A cysteine at the end of a helix marks this site on an HPr domain-containing protein, with hydrophobic side chains and charged loop residues nearby. The binder was an antibody Fv.

Target sequence: MRTKQVDIYQRYTPIPIAVLITAANCFDCDIYIDNGKSKVNVKNYDEMKKGLVTRNRNLLFYFDGKDEKAAEGRIEMLFQP

Starting design: VH: QVQLQESGPGLVKPSETLSLTCTVSGFSISGSEWHWVRQAPGKGLEWLGVISAFGFQPYNTPFTSRLTISVDTSKNQFSLKLSSVTAADTAVYYCARLQGSYFDHWGQGTLVTVSS VL: EIVLTQSPDFQSVTPKEKVTITCRASQSIDYNLHWYQQKPDQSPKLLIKHASELVSGIPSRFSGSGSGTDFTLTINSLEAEDAATYYCQQTVELPWTFGQGTKLEIK

All structures and outcomes here were computed, and none was checked by experiment. Antibody residues are labelled heavy or light, unlabelled residues belong to the target, and numbering is sequential along each chain.

## Candidate 1

Heavy Ser30Glu + heavy Ser101Lys was predicted to bind far more weakly than the start, which remained the working design. Heavy Ser30 had only grazed Thr22, whereas heavy Ser101 had hydrogen-bonded to Asp67 and the Cys26 backbone. The variant could not be placed reliably, but lysine may have been too long for that space despite the nearby acid.

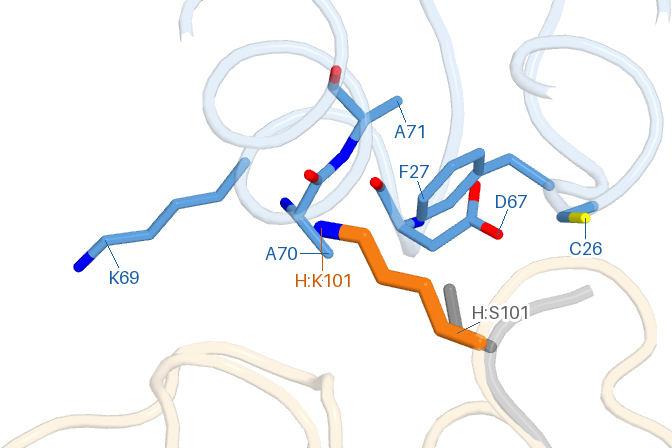
Heavy Ser101Lys is overlaid on the earlier pose near Cys26 and Asp67, with the old side chain gray, the new one orange and target residues blue. Each close-up shows one of several predicted models, with close polar atoms joined by dashes; a bond that most other predictions lack is treated as absent in the text.

## Candidate 2

With heavy Ser30Thr + light Glu53Asp, predicted binding was improved, and this became the working design. Heavy Thr30 still only brushed Thr22, and the shorter light Asp53 kept the salt bridge to Lys66, so the contacts did not explain the gain.

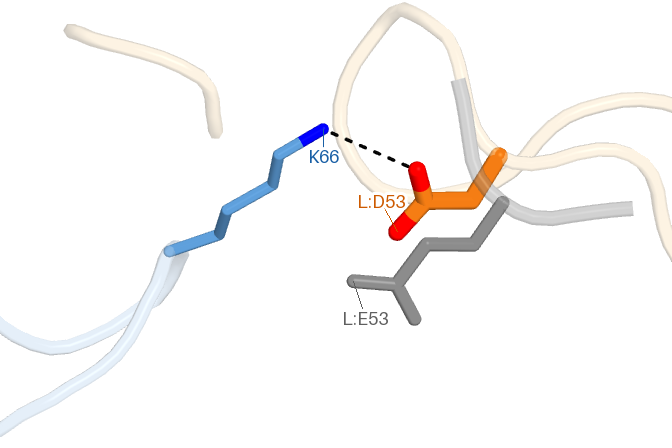
Light Glu53Asp is shown with Lys66.

## Candidate 3

Heavy Phe54Arg + heavy Ser101Asp was expected to be a much weaker binder and was dropped. No dependable pose emerged. Heavy Phe54 had rested on Ala18 and Val19, probably poor neighbours for a charge, while heavy Asp101 may have repelled Asp67.

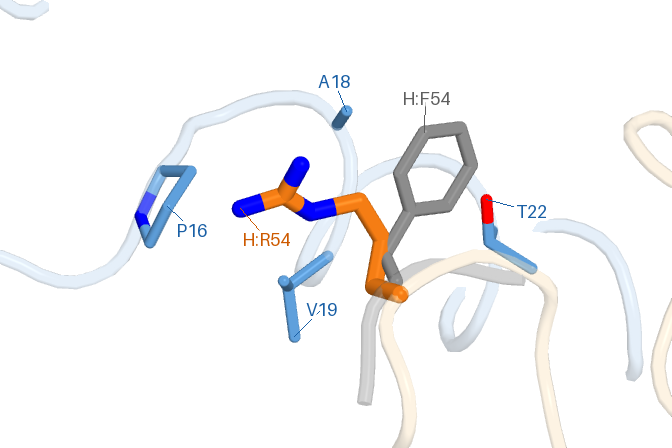
Heavy Phe54Arg is overlaid on the earlier pose near Ala18, Val19 and Thr22.

## Candidate 4

Heavy Gly100Lys + light Asn32Arg sharply reduced predicted binding and was discarded. Heavy Gly100 had made a backbone hydrogen bond with Cys26, and light Asn32 had lain against Asp67. The new arrangement was uncertain, though either long side chain could have crowded these close approaches.

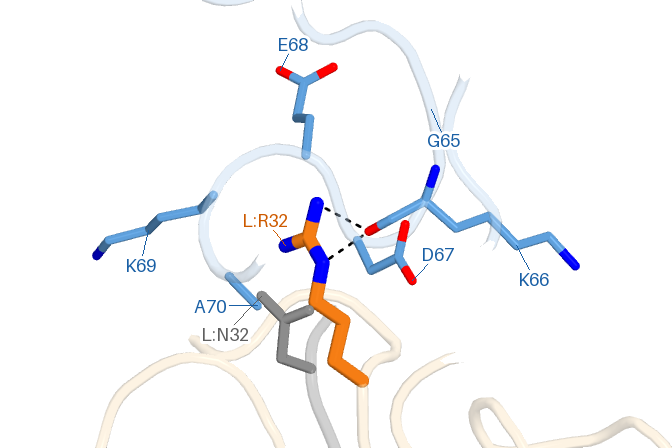
Light Asn32Arg appears with Lys66, Asp67 and Ala70.

## Candidate 5

Heavy Pro58Tyr + light Asn32Val was predicted to bind more tightly, and both mutations were carried forward. Heavy Tyr58 contacted Met77 as the proline had, while light Val32 reached Ala70 as well as Asp67. Heavy Ser101 lost its contact with Phe27. Better nonpolar packing was a plausible cause, but neither mutation could be credited alone.

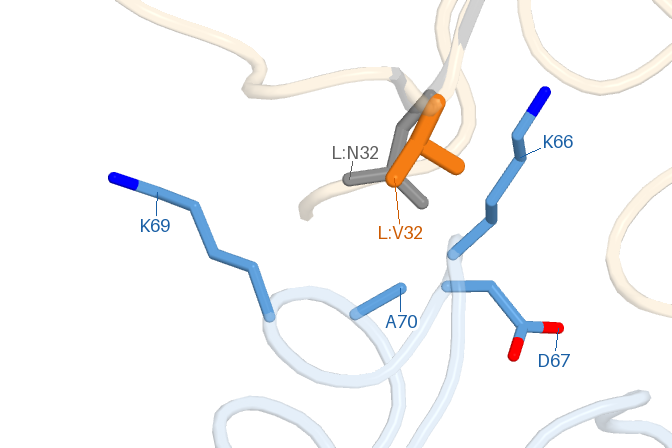
Light Asn32Val is shown beside Asp67 and Ala70.

## Candidate 6

For heavy Phe54Met + light Ile29Asp, predicted binding was greatly reduced, so the working design stood. The complex could not be modelled with confidence. Methionine may have fitted Ala18 and Thr22 less well than the ring had. Light Ile29 had no steady target contact, so any harm from a charge there probably came through the loop's shape.

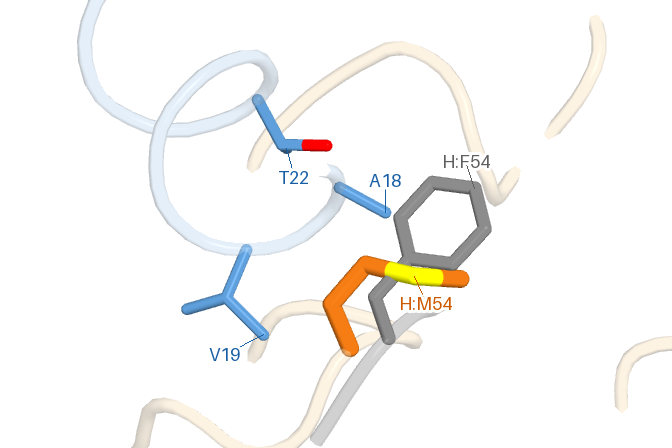
Heavy Phe54Met is drawn with Ala18, Val19 and Thr22.

## Candidate 7

Heavy Thr30Tyr + heavy Phe56Asp was expected to be a weaker binder and was not kept. Heavy Tyr30 gained a backbone hydrogen bond to Thr22, and heavy Asp56 formed a salt bridge with Arg74. However, the phenylalanine's packing against Arg74, Met77 and Leu78 disappeared, as did the hydrogen bond from light His50 to Asp28. The new polar contacts apparently could not repay those losses.

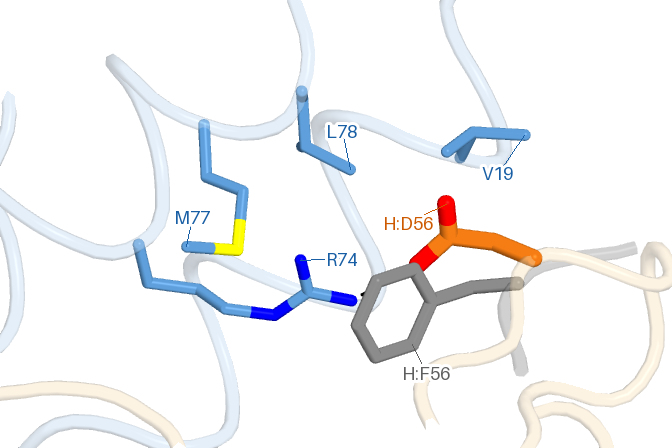
Heavy Phe56Asp appears with Arg74, Met77 and Leu78.

## Candidate 8

Heavy Tyr58Pro + light Val32Ser was predicted to bind more weakly and was set aside. The restored heavy Pro58 still met Met77, but light Ser32 hardly reached Asp67 and Ala70. This suggested that the valine's bulk was useful, although losing the tyrosine could also have mattered.

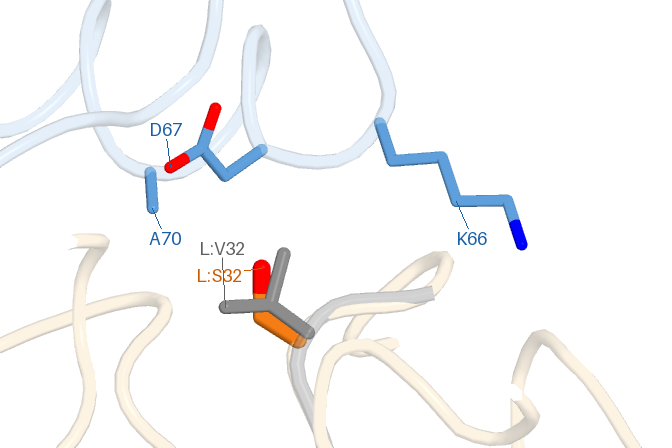
Light Val32Ser is shown near Asp67 and Ala70.

## Candidate 9

Heavy Tyr58Ile + heavy Ser101Val left predicted binding much reduced, and neither was retained. There was no trustworthy pose to inspect. Valine lacks the hydroxyl that heavy Ser101 offered Asp67, and its branching might have disturbed the backbone bond to Cys26. The isoleucine's effect at Met77 could not be separated out.

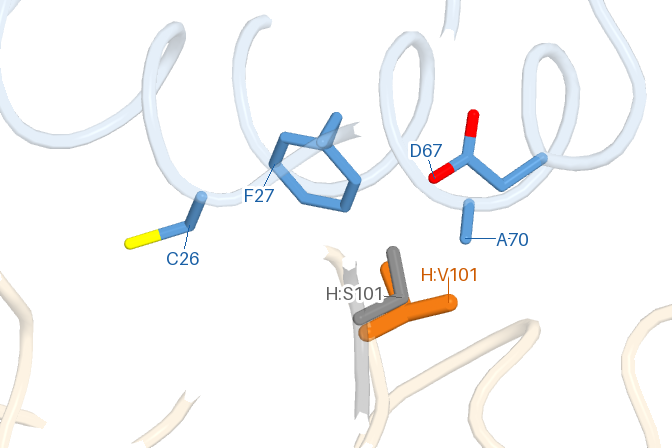
Heavy Ser101Val is drawn with Cys26, Phe27 and Asp67.

## Candidate 10

Light Tyr31Asp alone was predicted to bind far more weakly and was rejected. Both side chains merely skimmed Lys66, yet heavy Ser101 lost its hydrogen bonds to Cys26 and Asp67 and its packing against Asp67. Removing the ring, or adding charge near an acidic target loop, may have shifted the interface.

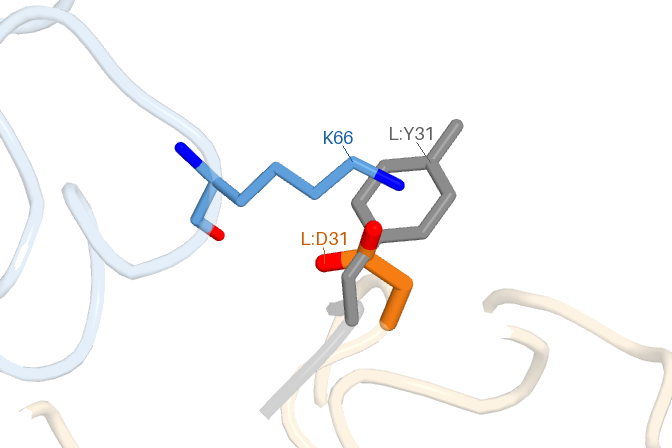
Light Tyr31Asp appears beside Lys66.

## Candidate 11

Light Trp96Tyr was expected to be a stronger binder and joined the working design. The tryptophan had scarcely met Arg74, whereas the tyrosine hydrogen-bonded to it. A hydroxyl on a smaller ring likely suited the arginine's polar tip better.

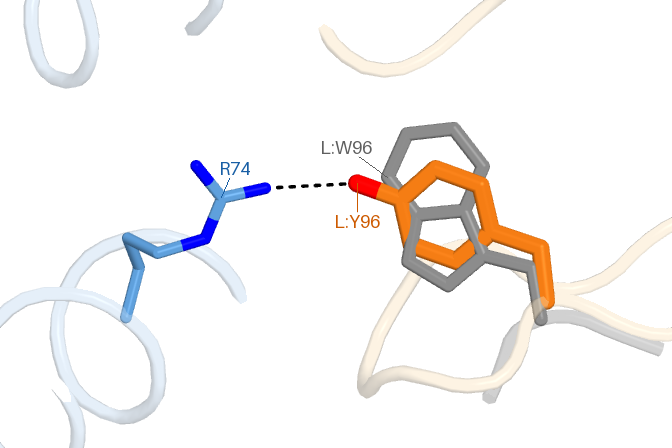
Light Trp96Tyr is shown with Arg74.

## Candidate 12

With light Ser52Trp, predicted binding was essentially unchanged, and the serine stayed. Its hydrogen bond to Lys66 gave way to a glancing contact, which suggested that the bond contributed little and that the position had room to spare.

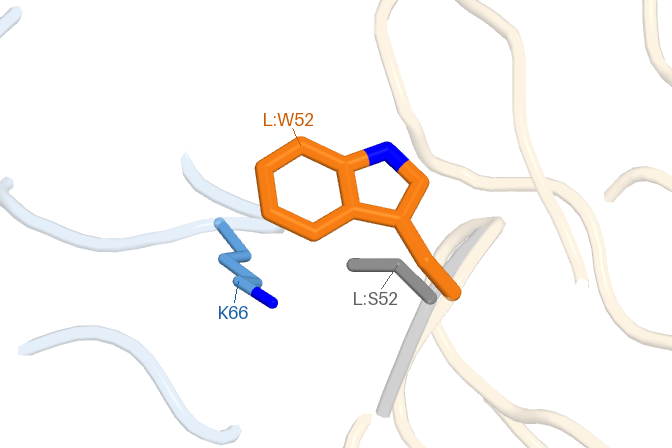
Light Ser52Trp is drawn near Lys66.

## Candidate 13

The reversion light Asp53Glu was predicted to bind about as tightly and was not adopted. The salt bridge to Lys66 was lost, along with light Ser52's hydrogen bond to that lysine, so both seemed dispensable. This also cautioned against crediting the aspartate for candidate 2.

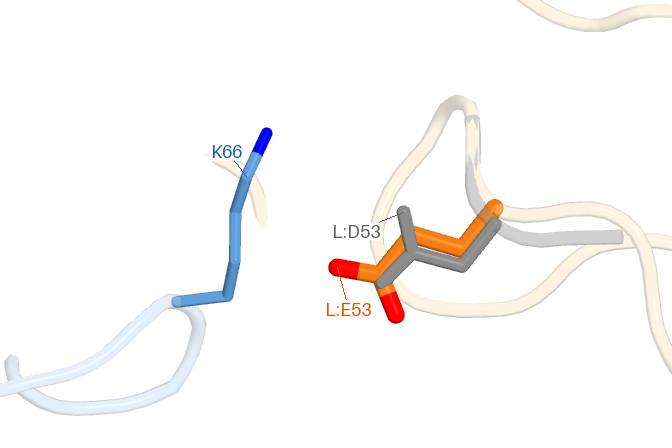
Light Asp53Glu appears with Lys66.

## Candidate 14

Heavy Leu98Trp + light Asp53Tyr reduced predicted binding and was dropped. Heavy Trp98 kept the leucine's contact with Cys26, bonded to its backbone and reached Phe27. Light Tyr53 lay against Lys66 without a salt bridge, light Ser52 lost its bond to Lys66, and light Val92 left Ala70. Either larger side chain may have displaced the light chain.

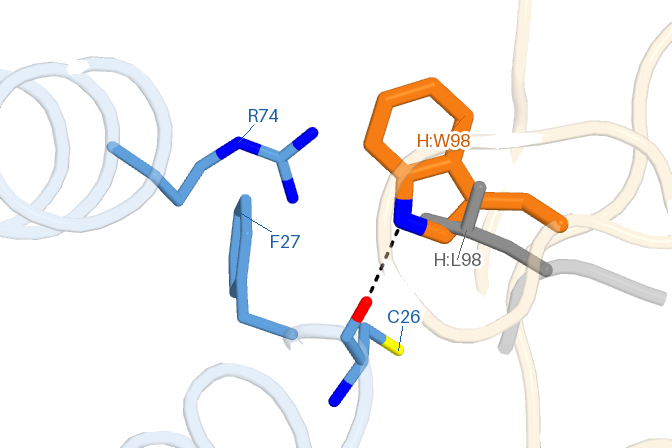
Heavy Leu98Trp is shown with Cys26, Phe27 and Arg74.

## Candidate 16's counterpart

Heavy Phe54Asn + heavy Gly100Ile, candidate 15, was expected to be a far weaker binder and was discarded. Its placement was unresolved. Asparagine removed the ring that had covered Ala18, and isoleucine may have obstructed the backbone approach of heavy Gly100 to Cys26.

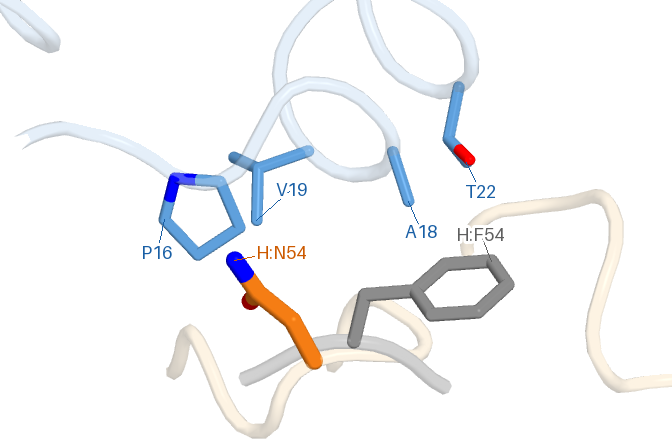
Heavy Phe54Asn is overlaid on the earlier pose near Ala18, Val19 and Thr22.

## Candidate 16

Heavy Leu98Trp + light Lys49Arg was predicted to bind more weakly and was not kept. Heavy Trp98 repeated its added contacts, and light Arg49, in the framework, turned a marginal contact with Asp28 into a salt bridge. However, heavy Phe54 left Ala18, heavy Phe56 left Leu78, light Val92 left Ala70, and light Asp30 neared the like-charged Glu68. The tryptophan, shared with candidate 14, was the likelier cause, though it was never tried alone.

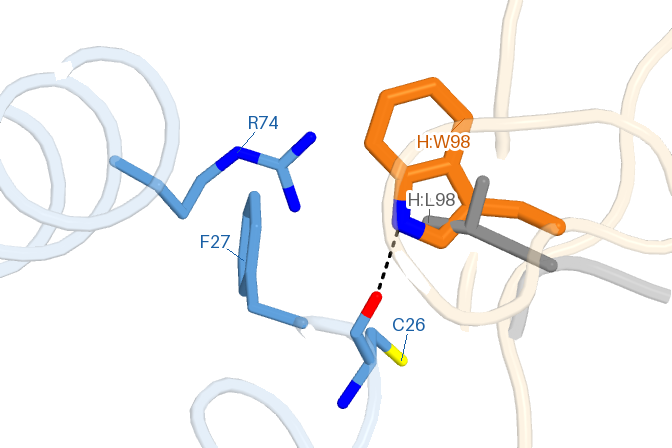
Heavy Leu98Trp is drawn beside Cys26, Phe27 and Arg74.

## What the predictions favored

Candidate 11 was the best design and was predicted to bind far more tightly than the start. It carried heavy Ser30Thr + heavy Pro58Tyr + light Asn32Val + light Glu53Asp + light Trp96Tyr.

Final design: VH: QVQLQESGPGLVKPSETLSLTCTVSGFSITGSEWHWVRQAPGKGLEWLGVISAFGFQYYNTPFTSRLTISVDTSKNQFSLKLSSVTAADTAVYYCARLQGSYFDHWGQGTLVTVSS VL: EIVLTQSPDFQSVTPKEKVTITCRASQSIDYVLHWYQQKPDQSPKLLIKHASDLVSGIPSRFSGSGSGTDFTLTINSLEAEDAATYYCQQTVELPYTFGQGTKLEIK

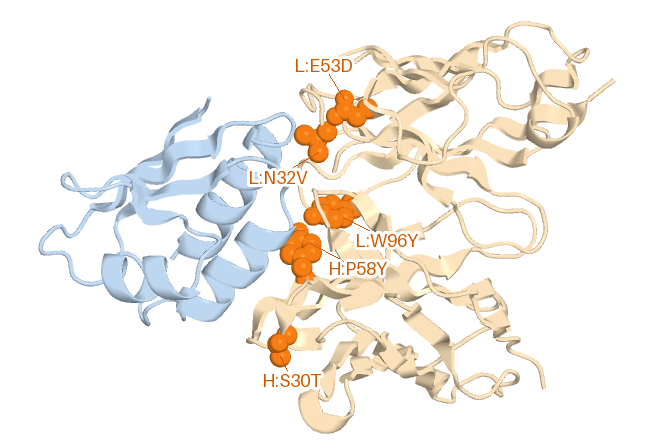
The final complex is shown with the target pale blue, the binder pale orange and side chains that differ from the start as orange spheres.

The predictions favored small residues beside the cysteine: heavy Gly100 and heavy Ser101 bonded to the Cys26 backbone, and the serine also to Asp67. Around them, the preferred design set heavy Phe54 on Ala18, heavy Phe56 and heavy Tyr58 on the helix bearing Met77, and a compact, nonpolar light Val32 on Asp67 and Ala70. These preferences came from paired mutations, so individual contributions remained uncertain. Arg74 was best served by a salt bridge from heavy Glu33, which was never varied, and a hydrogen bond from light Tyr96, the only gain isolated to one mutation.

Light positions 52 and 53 tolerated losing their bonds to Lys66. The predictions argued against enlarging heavy positions 98, 100 or 101, trading the hydrophobic rings for polar side chains, or replacing light Tyr31 with aspartate, however slight its direct contact.